Mutating a helical minibinder against an OB domain-containing protein

The target was an OB domain-containing protein from a marine sediment metagenome.

Target sequence: MVYQEVNPTTWTYEKEGDFVEGILIRVQSDIGINKAMLYTIETLEGVKDVWGATILDDRMALINVGDKIKITYKGKAKEAKKGKNPAKIFKVEVDKEPIPSTADQ

Starting binder sequence: SVARLLAFIARQIARFRRIERSDPEYAGLAREAIRELERIAKQVKKEAKQGKGGKQQQKQQKRAEAWFFYFLRRYYRERRRRAAQ

Backbone model:
């Protein structure tokens, strides 16, 4: 009998256009010392955790658990508010496509 | 490759078998998902024996992805709806 530990991995992004896509399965608030949001997404590659950020949280407030979504990193804002790092910019899309075809070819 | 596609489908089936075991209320939905994914896996094997190439494999991968997300979305939306009752 062989068991392997299964843990979500954190989604990381480096360049504009990096994305994560899947079903939003969990939203947690006040996580860690920074009291951040943590979004859990089930993707084709496995379960991914996405840390909140100011702009991302605003977009995610419109999203429900069970929605299929795509989060795309759009880079950092050109200007930062005094004493702060530039905001990270995100696009969030919700998939509204109909059910898949059952026809074989 | 065919091996990678079959491994991908098997991983998605395993996810629904976990739901089947852990969430009896939705075991029927999980079995529906498994049946559709197993049908695709059988088609992939059949087409590989016929010598069909990457276009057909990509078609079957897209089909498997669509069914995976369809059933997973149904599962989590139904759980959320029931929790709100």
């Amino acid at each position: 009998m062989v068991y392997q530990e299964v843990n979500p991995t954190t989604w990381t992004y480096e360049k504009e256009g990096d994305f994560v896509e899947g079903i939003l399965i969990r939203v947690q608030s006040d996580i860690g010392i920074n009291k951040a949001m943590l979004y859990t997404i089930e993707t084709l590659e496995g379960v991914k955790d996405v840390w909140g950020a100011t702009i991302l949280d605003d977009r995610m407030a419109l999203i429900n658990v069970g929605d299929k979504i795509k989060i795309t990193y759009k880079g950092k804002a050109k200007e930062a508010k005094k004493g702060k790092n530039p905001a990270k910019i995100f696009k969030v899309e919700v998939d509204k496509e109909p059910i898949p075809s059952t026809a074989d070819q | 490759s065919v091996a990678r596609l079959l491994a991908f489908i098997a991983r998605q089936i395993a996810r629904f078998r976990r739901i089947e075991r852990s969430d009896p209320e939705y075991a029927g939905l999980a079995r529906e998902a498994i049946r559709e994914l197993e049908r695709i896996a059988k088609q992939v094997k059949k087409e590989a024996k016929q010598g069909k190439g990457g276009k057909q494999q990509q078609k079957q991968q897209k089909r498997a992805e669509a069914w995976f997300f369809y059933f997973l979305r149904r599962y989590y939306r139904e759980r959320r709806r029931r929790a709100a009752q």

Every structure and every effect on binding described here came from a computational prediction, and none was measured.

The first variant combined A66L, F69Y and L72P, and was predicted to diminish binding sharply. In the starting binder, all three positions faced the target from helix 3: Ala66 lay against the target's Pro100, Phe69 against its Gly22, Ile23, Leu44 and Lys68, and Leu72 against its Ile23 and Glu42. The variant could not be placed on the target with confidence. A proline in mid-helix is an obvious suspect, since it cannot donate a backbone hydrogen bond, but the other mutations may have contributed. The starting design remained the baseline.

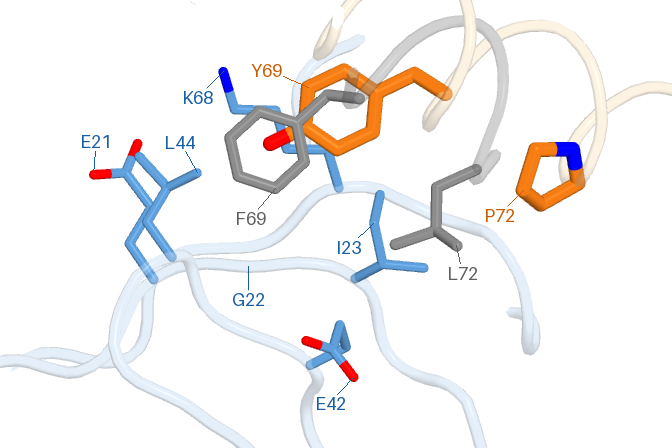
F69Y and L72P near the target's Gly22, Ile23, Glu42, Leu44 and Lys68, with old side chains in gray, new ones in orange and target residues in blue. Dashes in these pictures mark polar contacts in a single prediction; some don't hold up in repeat predictions, and the text doesn't count them.

Q12L, made alone in helix 1, was predicted to boost binding. Both glutamine and leucine only grazed the target's Leu44, while the binder's Arg15 lost a hydrogen bond to the backbone of target Thr43 and its Arg80 lost contact with target Asn64. The contacts therefore did not explain the gain, although leucine is a good helix former and a more natural neighbor for another leucine. This variant became the baseline.

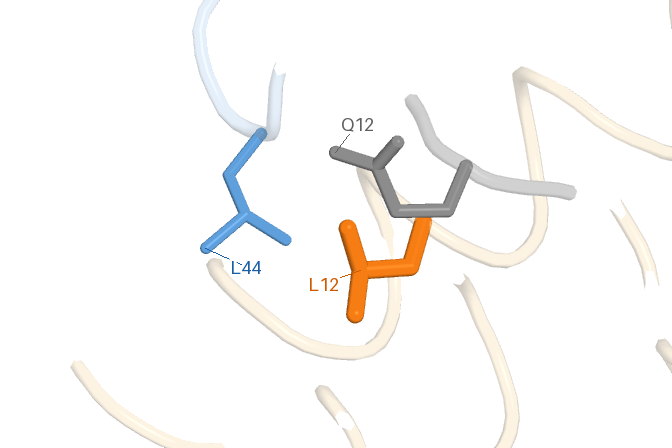
Q12L beside the target's Leu44.

With R15K, R63Q and L72N, predicted binding was essentially unchanged. The binder's Lys15 preserved the salt bridge that arginine had made with the target's Glu42, and Gln63 gave up only a marginal contact with target Ser101 and Thr102. Asn72 hardly reached the target's Ile23 and Glu42, where leucine had packed. The binder also shifted, bringing its Phe68 against target Glu42 and Thr43 and its Arg73 into a salt bridge with target Asp95, which may have offset the losses. The baseline was kept.

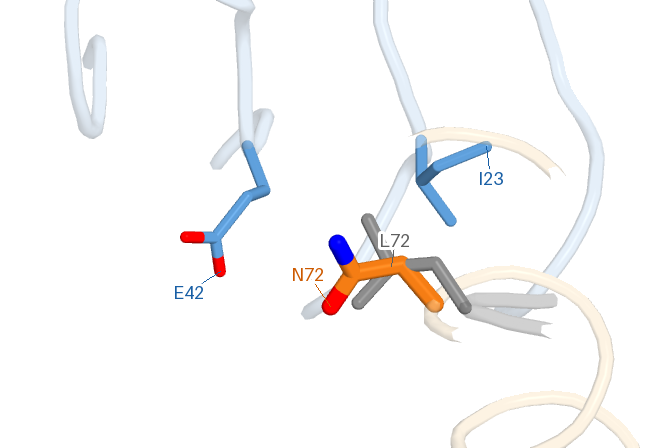
L72N next to the target's Ile23 and Glu42.

S22E, A66S and R73Y together were predicted to boost binding. The binder's Glu22 reached the target's Val2, where serine had made no lasting contact. Ser66 stayed against target Pro100, as alanine had, and added hydrogen bonding to Ser101, including its backbone. At binder position 73, arginine had touched the target's Ile23 and hydrogen-bonded to the backbone of Asp95, whereas tyrosine lay against Pro98. Aromatic rings pack well on proline, so either that contact or the new serine could have helped. All three mutations were carried forward.

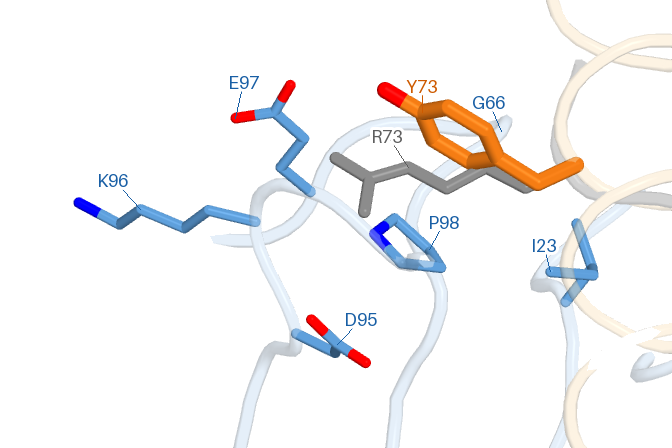
R73Y among the target's Ile23, Asp95, Lys96, Glu97 and Pro98.

A steep fall in binding was predicted for L12A, R15K and F69H. In helix 1, neither Ala12 nor Lys15 held a steady contact with the target, so the salt bridge to its Glu42 was gone. The binder's His69 left the target's Gly22 and Leu44 for Asp67 and Pro98, and hydrogen-bonded to the backbone of Gly66 and Lys68. The whole binder moved, and its Tyr76 lost its hold on target Ile23 and Glu42. Since R15K had been tolerated in other company, I would suspect the polar ring at 69, perhaps compounded by the shorter side chain at 12. The variant was dropped.

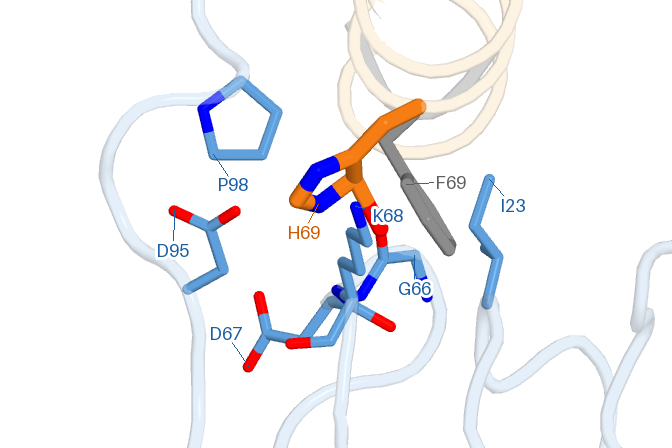
F69H, with the old binder laid onto the new pose, near the target's Ile23, Gly66, Asp67, Lys68 and Pro98.

The combination of E47D, K62S, F68W and R80M was predicted to boost binding. Neither Asp47 nor Ser62 of the binder made a steady target contact. Trp68 kept the phenylalanine's contact with the target's Leu44 and extended it to Thr43. Met80 still packed against target Val65, though without the arginine's hydrogen bond to that residue's backbone. The larger ring and a nonpolar partner for the valine were both plausible sources of the gain, but neither was tested alone. This became the new baseline.

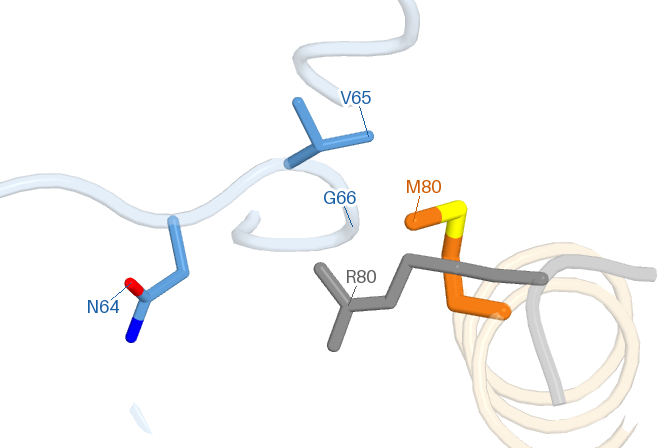
R80M beside the target's Asn64, Val65 and Gly66.

S66V, W68V and Y76E were predicted to diminish binding severely, and left no reliable model of the complex. The binder's Ser66 had hydrogen-bonded to target Ser101 and its Trp68 had covered Thr43 and Leu44. Valine could replace neither the hydroxyl nor the broad ring, and it is also less favorable in a helix. The binder's Tyr76 had rested on the target's Ile23 and Ile25 while hydrogen-bonding to Glu42, so glutamate there would put a negative charge beside two hydrocarbon side chains and another acid. None of these mutations was kept.

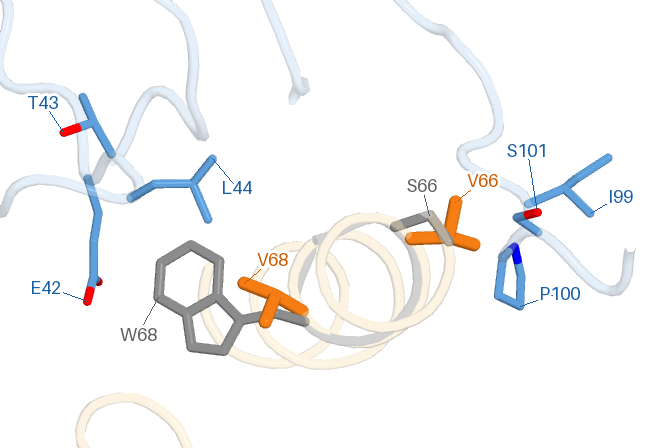
S66V and W68V, with the variant laid onto the earlier design's pose, near the target's Thr43, Leu44, Pro100 and Ser101.

For F69Y, R77F and M80L, the prediction was again much weaker binding. No convincing pose emerged, so only the old contacts offered clues. R77F removed the charge that had paired with the target's Asp67, and M80L put a branched side chain where a flexible one had met target Val65. F69Y added a hydroxyl to a ring already enclosed by the target's Gly22, Ile23, Leu44 and Lys68, possibly with no room or partner for it. The baseline stood.

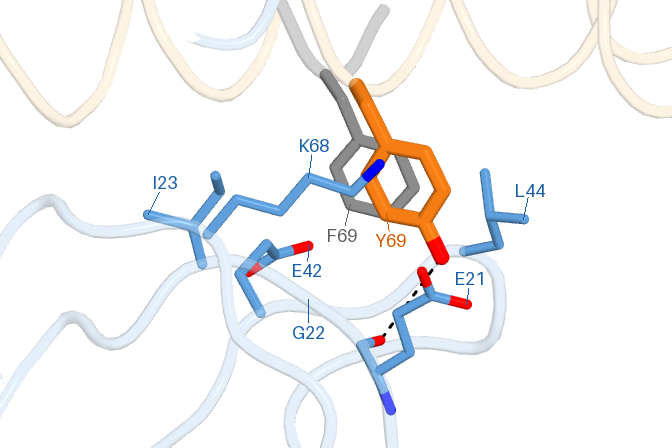
F69Y against the target's Gly22, Ile23, Leu44 and Lys68.

The variant carrying K59R, E65M and S66T was predicted to diminish binding. The binder's Arg59 lost the lysine's faint contact with target Asp104, and Met65 packed on target Leu44 much as glutamate had. Thr66 retained the target's Pro100 but not the hydrogen bond to Ser101, perhaps because its extra methyl group altered the fit. The binder's Trp67 also lost a hydrogen bond to that serine's backbone, and its Arg77 parted from target Asp67. The loss may have been the sum of these small disturbances, and the variant was set aside.

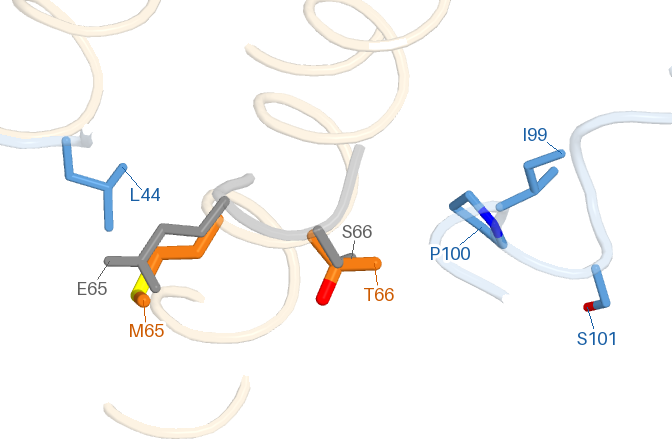
S66T and E65M near the target's Leu44, Ile99, Pro100 and Ser101.

Q57L, S66A, W68F and M80R, the last three of them returns to the starting residues, were predicted to diminish binding. Binder position 57 made no steady contact in either form. Ala66 touched only the target's Pro100, having lost Ser101, and Phe68 touched only Leu44, having lost Thr43. Arg80 regained its hydrogen bond to the backbone of target Val65, but that evidently did not compensate. The result supported the baseline's Ser66, Trp68 and Met80 as a group without separating them, and they stayed.

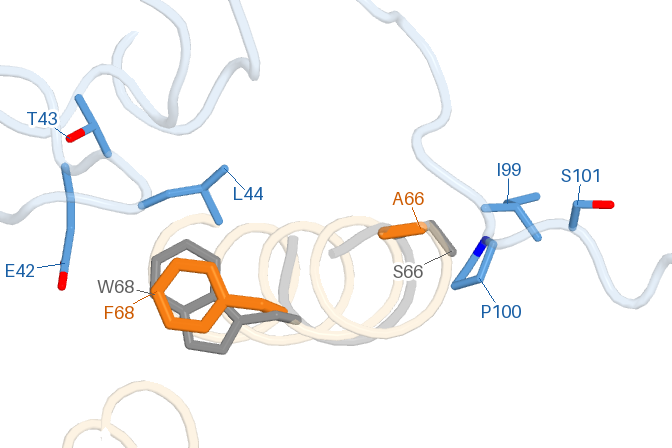
S66A and W68F near the target's Thr43, Leu44, Pro100 and Ser101.

Binding was predicted to diminish greatly with L12F, E65L and F69Y. All three binder positions had bordered the target's Leu44, and the variant had no dependable pose. Extra bulk at 12 and 69 may have crowded that spot. Every variant containing Tyr69 had now lost its pose, each with different accompanying mutations, which pointed to the added hydroxyl without proving it responsible. The baseline did not change.

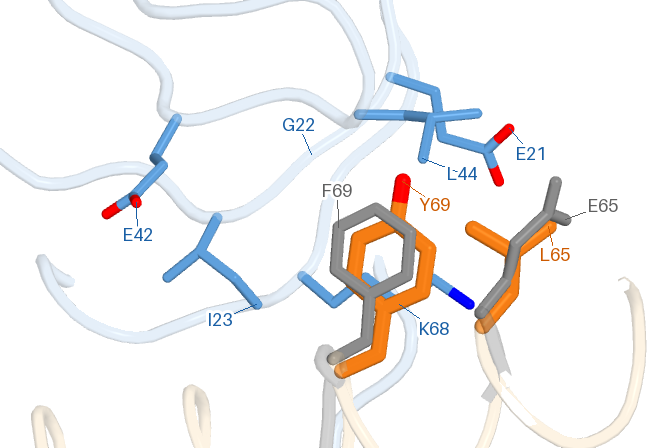
F69Y and E65L around the target's Leu44, with Gly22, Ile23 and Lys68 nearby.

K59N, W68L and Y70I likewise brought a large predicted drop in binding, with the binder's position left uncertain. Its Lys59 had only brushed the target's Asp104, but Trp68 had lain across Thr43 and Leu44, and Tyr70 against Pro100. Leucine and isoleucine are hydrophobic too, which suggested that these sites needed the reach and flat face of a ring. The mutations were discarded.

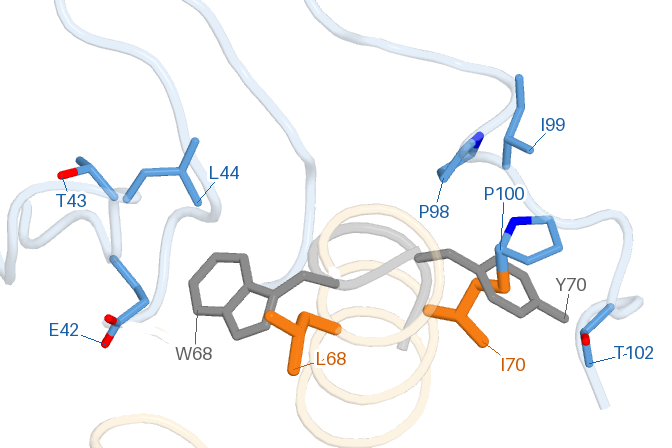
Y70I and W68L beside the target's Thr43, Leu44 and Pro100.

Together, R11F, R15H and Y73N were predicted to diminish binding. The binder's Arg11 had hydrogen-bonded to the backbone of target Leu44, which a phenylalanine side chain cannot do. His15 still contacted the target's Glu42, but through a hydrogen bond in place of a salt bridge. Asn73 stayed by target Pro98, kept the tyrosine's hydrogen bond to the backbone of Lys96 and added one to that of Gly66. The new bonding apparently did not make up for losing the helix 1 arginines, the ring at 73, or both. The baseline was retained.

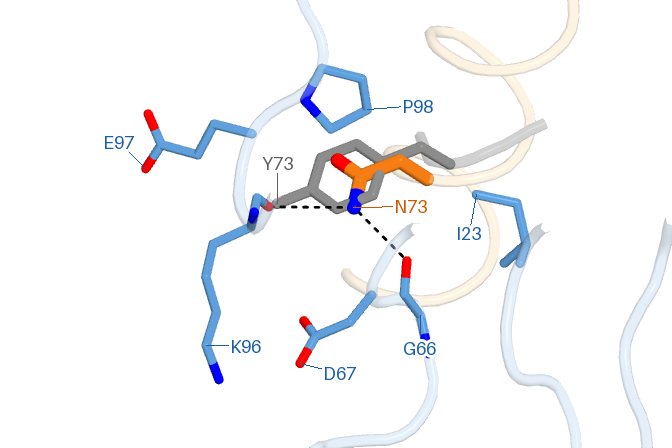
Y73N among the target's Gly66, Lys96 and Pro98.

K59E, Y70F and L72D were predicted to diminish binding drastically, and gave no trustworthy pose. Phenylalanine kept the kind of ring that had met the target's Pro100, making it the mildest change. Asp72, however, would bring a charge against target Ile23 and beside Glu42, and Glu59 would put another acid near target Asp104. Since neutral asparagine had been tolerated at 72, charge repulsion seemed a likelier cause than lost packing alone. This variant was also dropped.

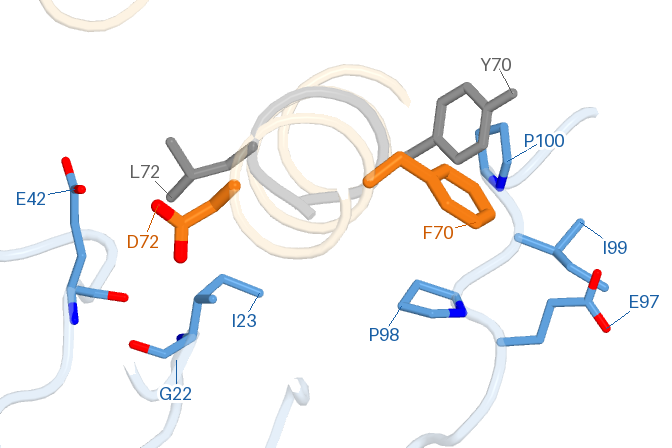
L72D and Y70F, with the variant laid onto the earlier design's pose, near the target's Ile23, Glu42 and Pro100.

Y73F on its own made no appreciable difference to predicted binding. The ring still packed on the target's Pro98, while the hydroxyl's hydrogen bond to the backbone of Lys96 disappeared, as did the salt bridge between binder Arg77 and target Asp67. Neither polar contact, then, appeared essential. Tyr73 remained in the baseline.

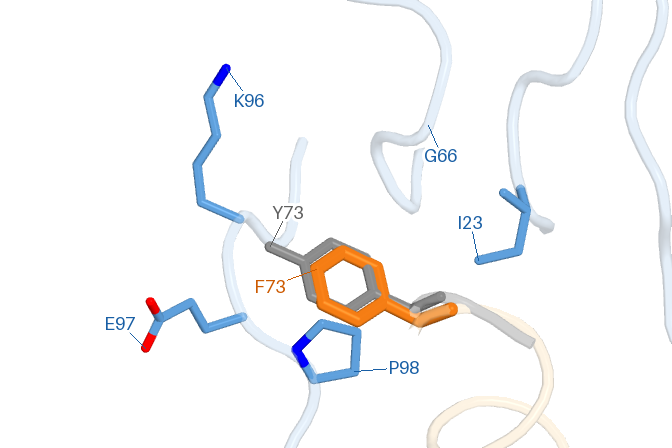
Y73F beside the target's Lys96 and Pro98.

The set F8M, R15Q and F69E was predicted to diminish binding heavily, and the complex could not be modelled with confidence. The binder's Phe8 had been only at the fringe of target Leu44, but Gln15 could not form the salt bridge with target Glu42. Glu69 replaced a well-enclosed ring with a carboxylate, probably a poor match for the target's Ile23 and Leu44 even with its Lys68 close by. The baseline was left as it was.

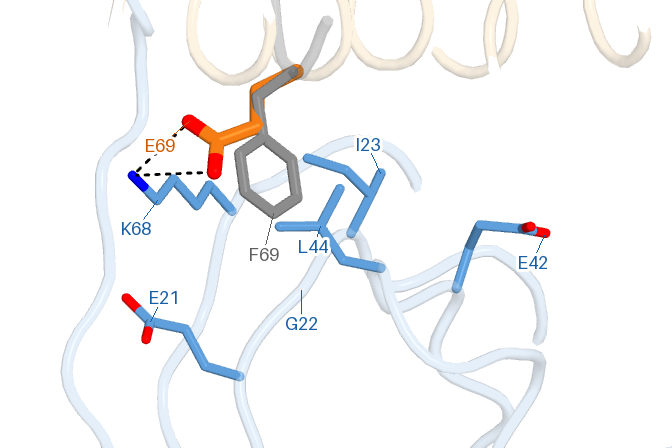
F69E among the target's Gly22, Ile23, Leu44 and Lys68.

E36K, E65K and Y70W were predicted to boost binding. Binder position 36, in helix 2, stayed clear of the target, and Lys65 packed on target Leu44 as glutamate had. Where tyrosine had met only Pro100, Trp70 spread along the target's Pro98, Ile99 and Pro100. The binder's Ser66 and Trp67 gave up their hydrogen bonds to target Ser101, while its Ser62 and Arg63 gained hydrogen bonds to Asp104. The wider ring was the most visible explanation, although swapping two acids for lysines may also have suited this acidic target surface. All three were carried forward.

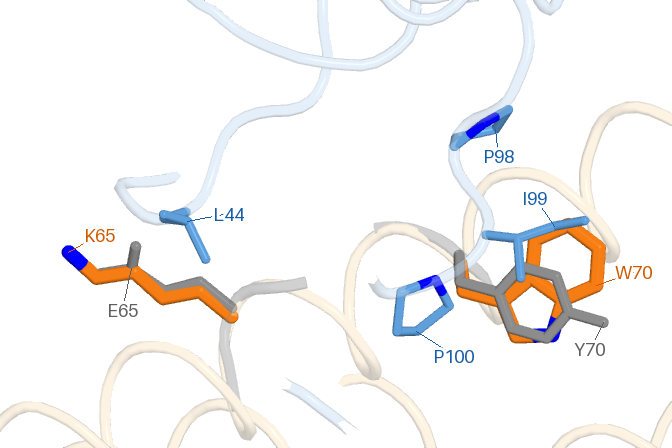
Y70W and E65K beside the target's Leu44, Pro98, Ile99 and Pro100.

That variant was the best overall, with a confidently modelled interface and far stronger predicted binding than the start. It carried Q12L, S22E, E36K, E47D, K62S, E65K, A66S, F68W, Y70W, R73Y and R80M.

Final binder sequence: SVARLLAFIARLIARFRRIEREDPEYAGLAREAIRKLERIAKQVKKDAKQGKGGKQQQKQQSRAKSWWFWFLYRYYRERMRRAAQ

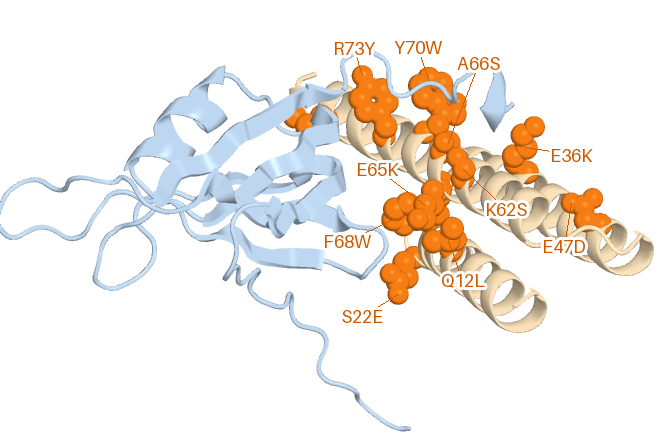
The final complex, with the target in pale blue, the binder in pale orange and the side chains that differ from the start as orange spheres.

For this target, the predictions favored an interface carried by the aromatic face of helix 3, though most positions were tested only in combination. The binder's Phe69 sat centrally against the target's Gly22, Leu44 and Lys68, flanked by Trp68 on Thr43 and Leu44 and by Trp70 on the stretch from Pro98 to Pro100. Binder position 73 did equally well with tyrosine or phenylalanine on target Pro98. Leu72 and Tyr76 covered the target's Ile23, with the tyrosine also reaching Ile25 and hydrogen-bonding to Glu42, and Met80 met target Val65. Helix 1 supplied a leucine at 12 for target Leu44, an arginine at 11 for that residue's backbone and a positive charge at 15 for Glu42. At the edges, the favored design had a small serine at 66 against target Pro100, hydrogen bonds from 62, 63, 66 and 67 to target Asp104, and Arg77 near target Asp67. The predictions argued against tyrosine, histidine or glutamate at binder position 69, acids at 72 or 76, proline within helix 3, β-branched residues at 66, and aliphatic replacements for the rings at 68 and 70.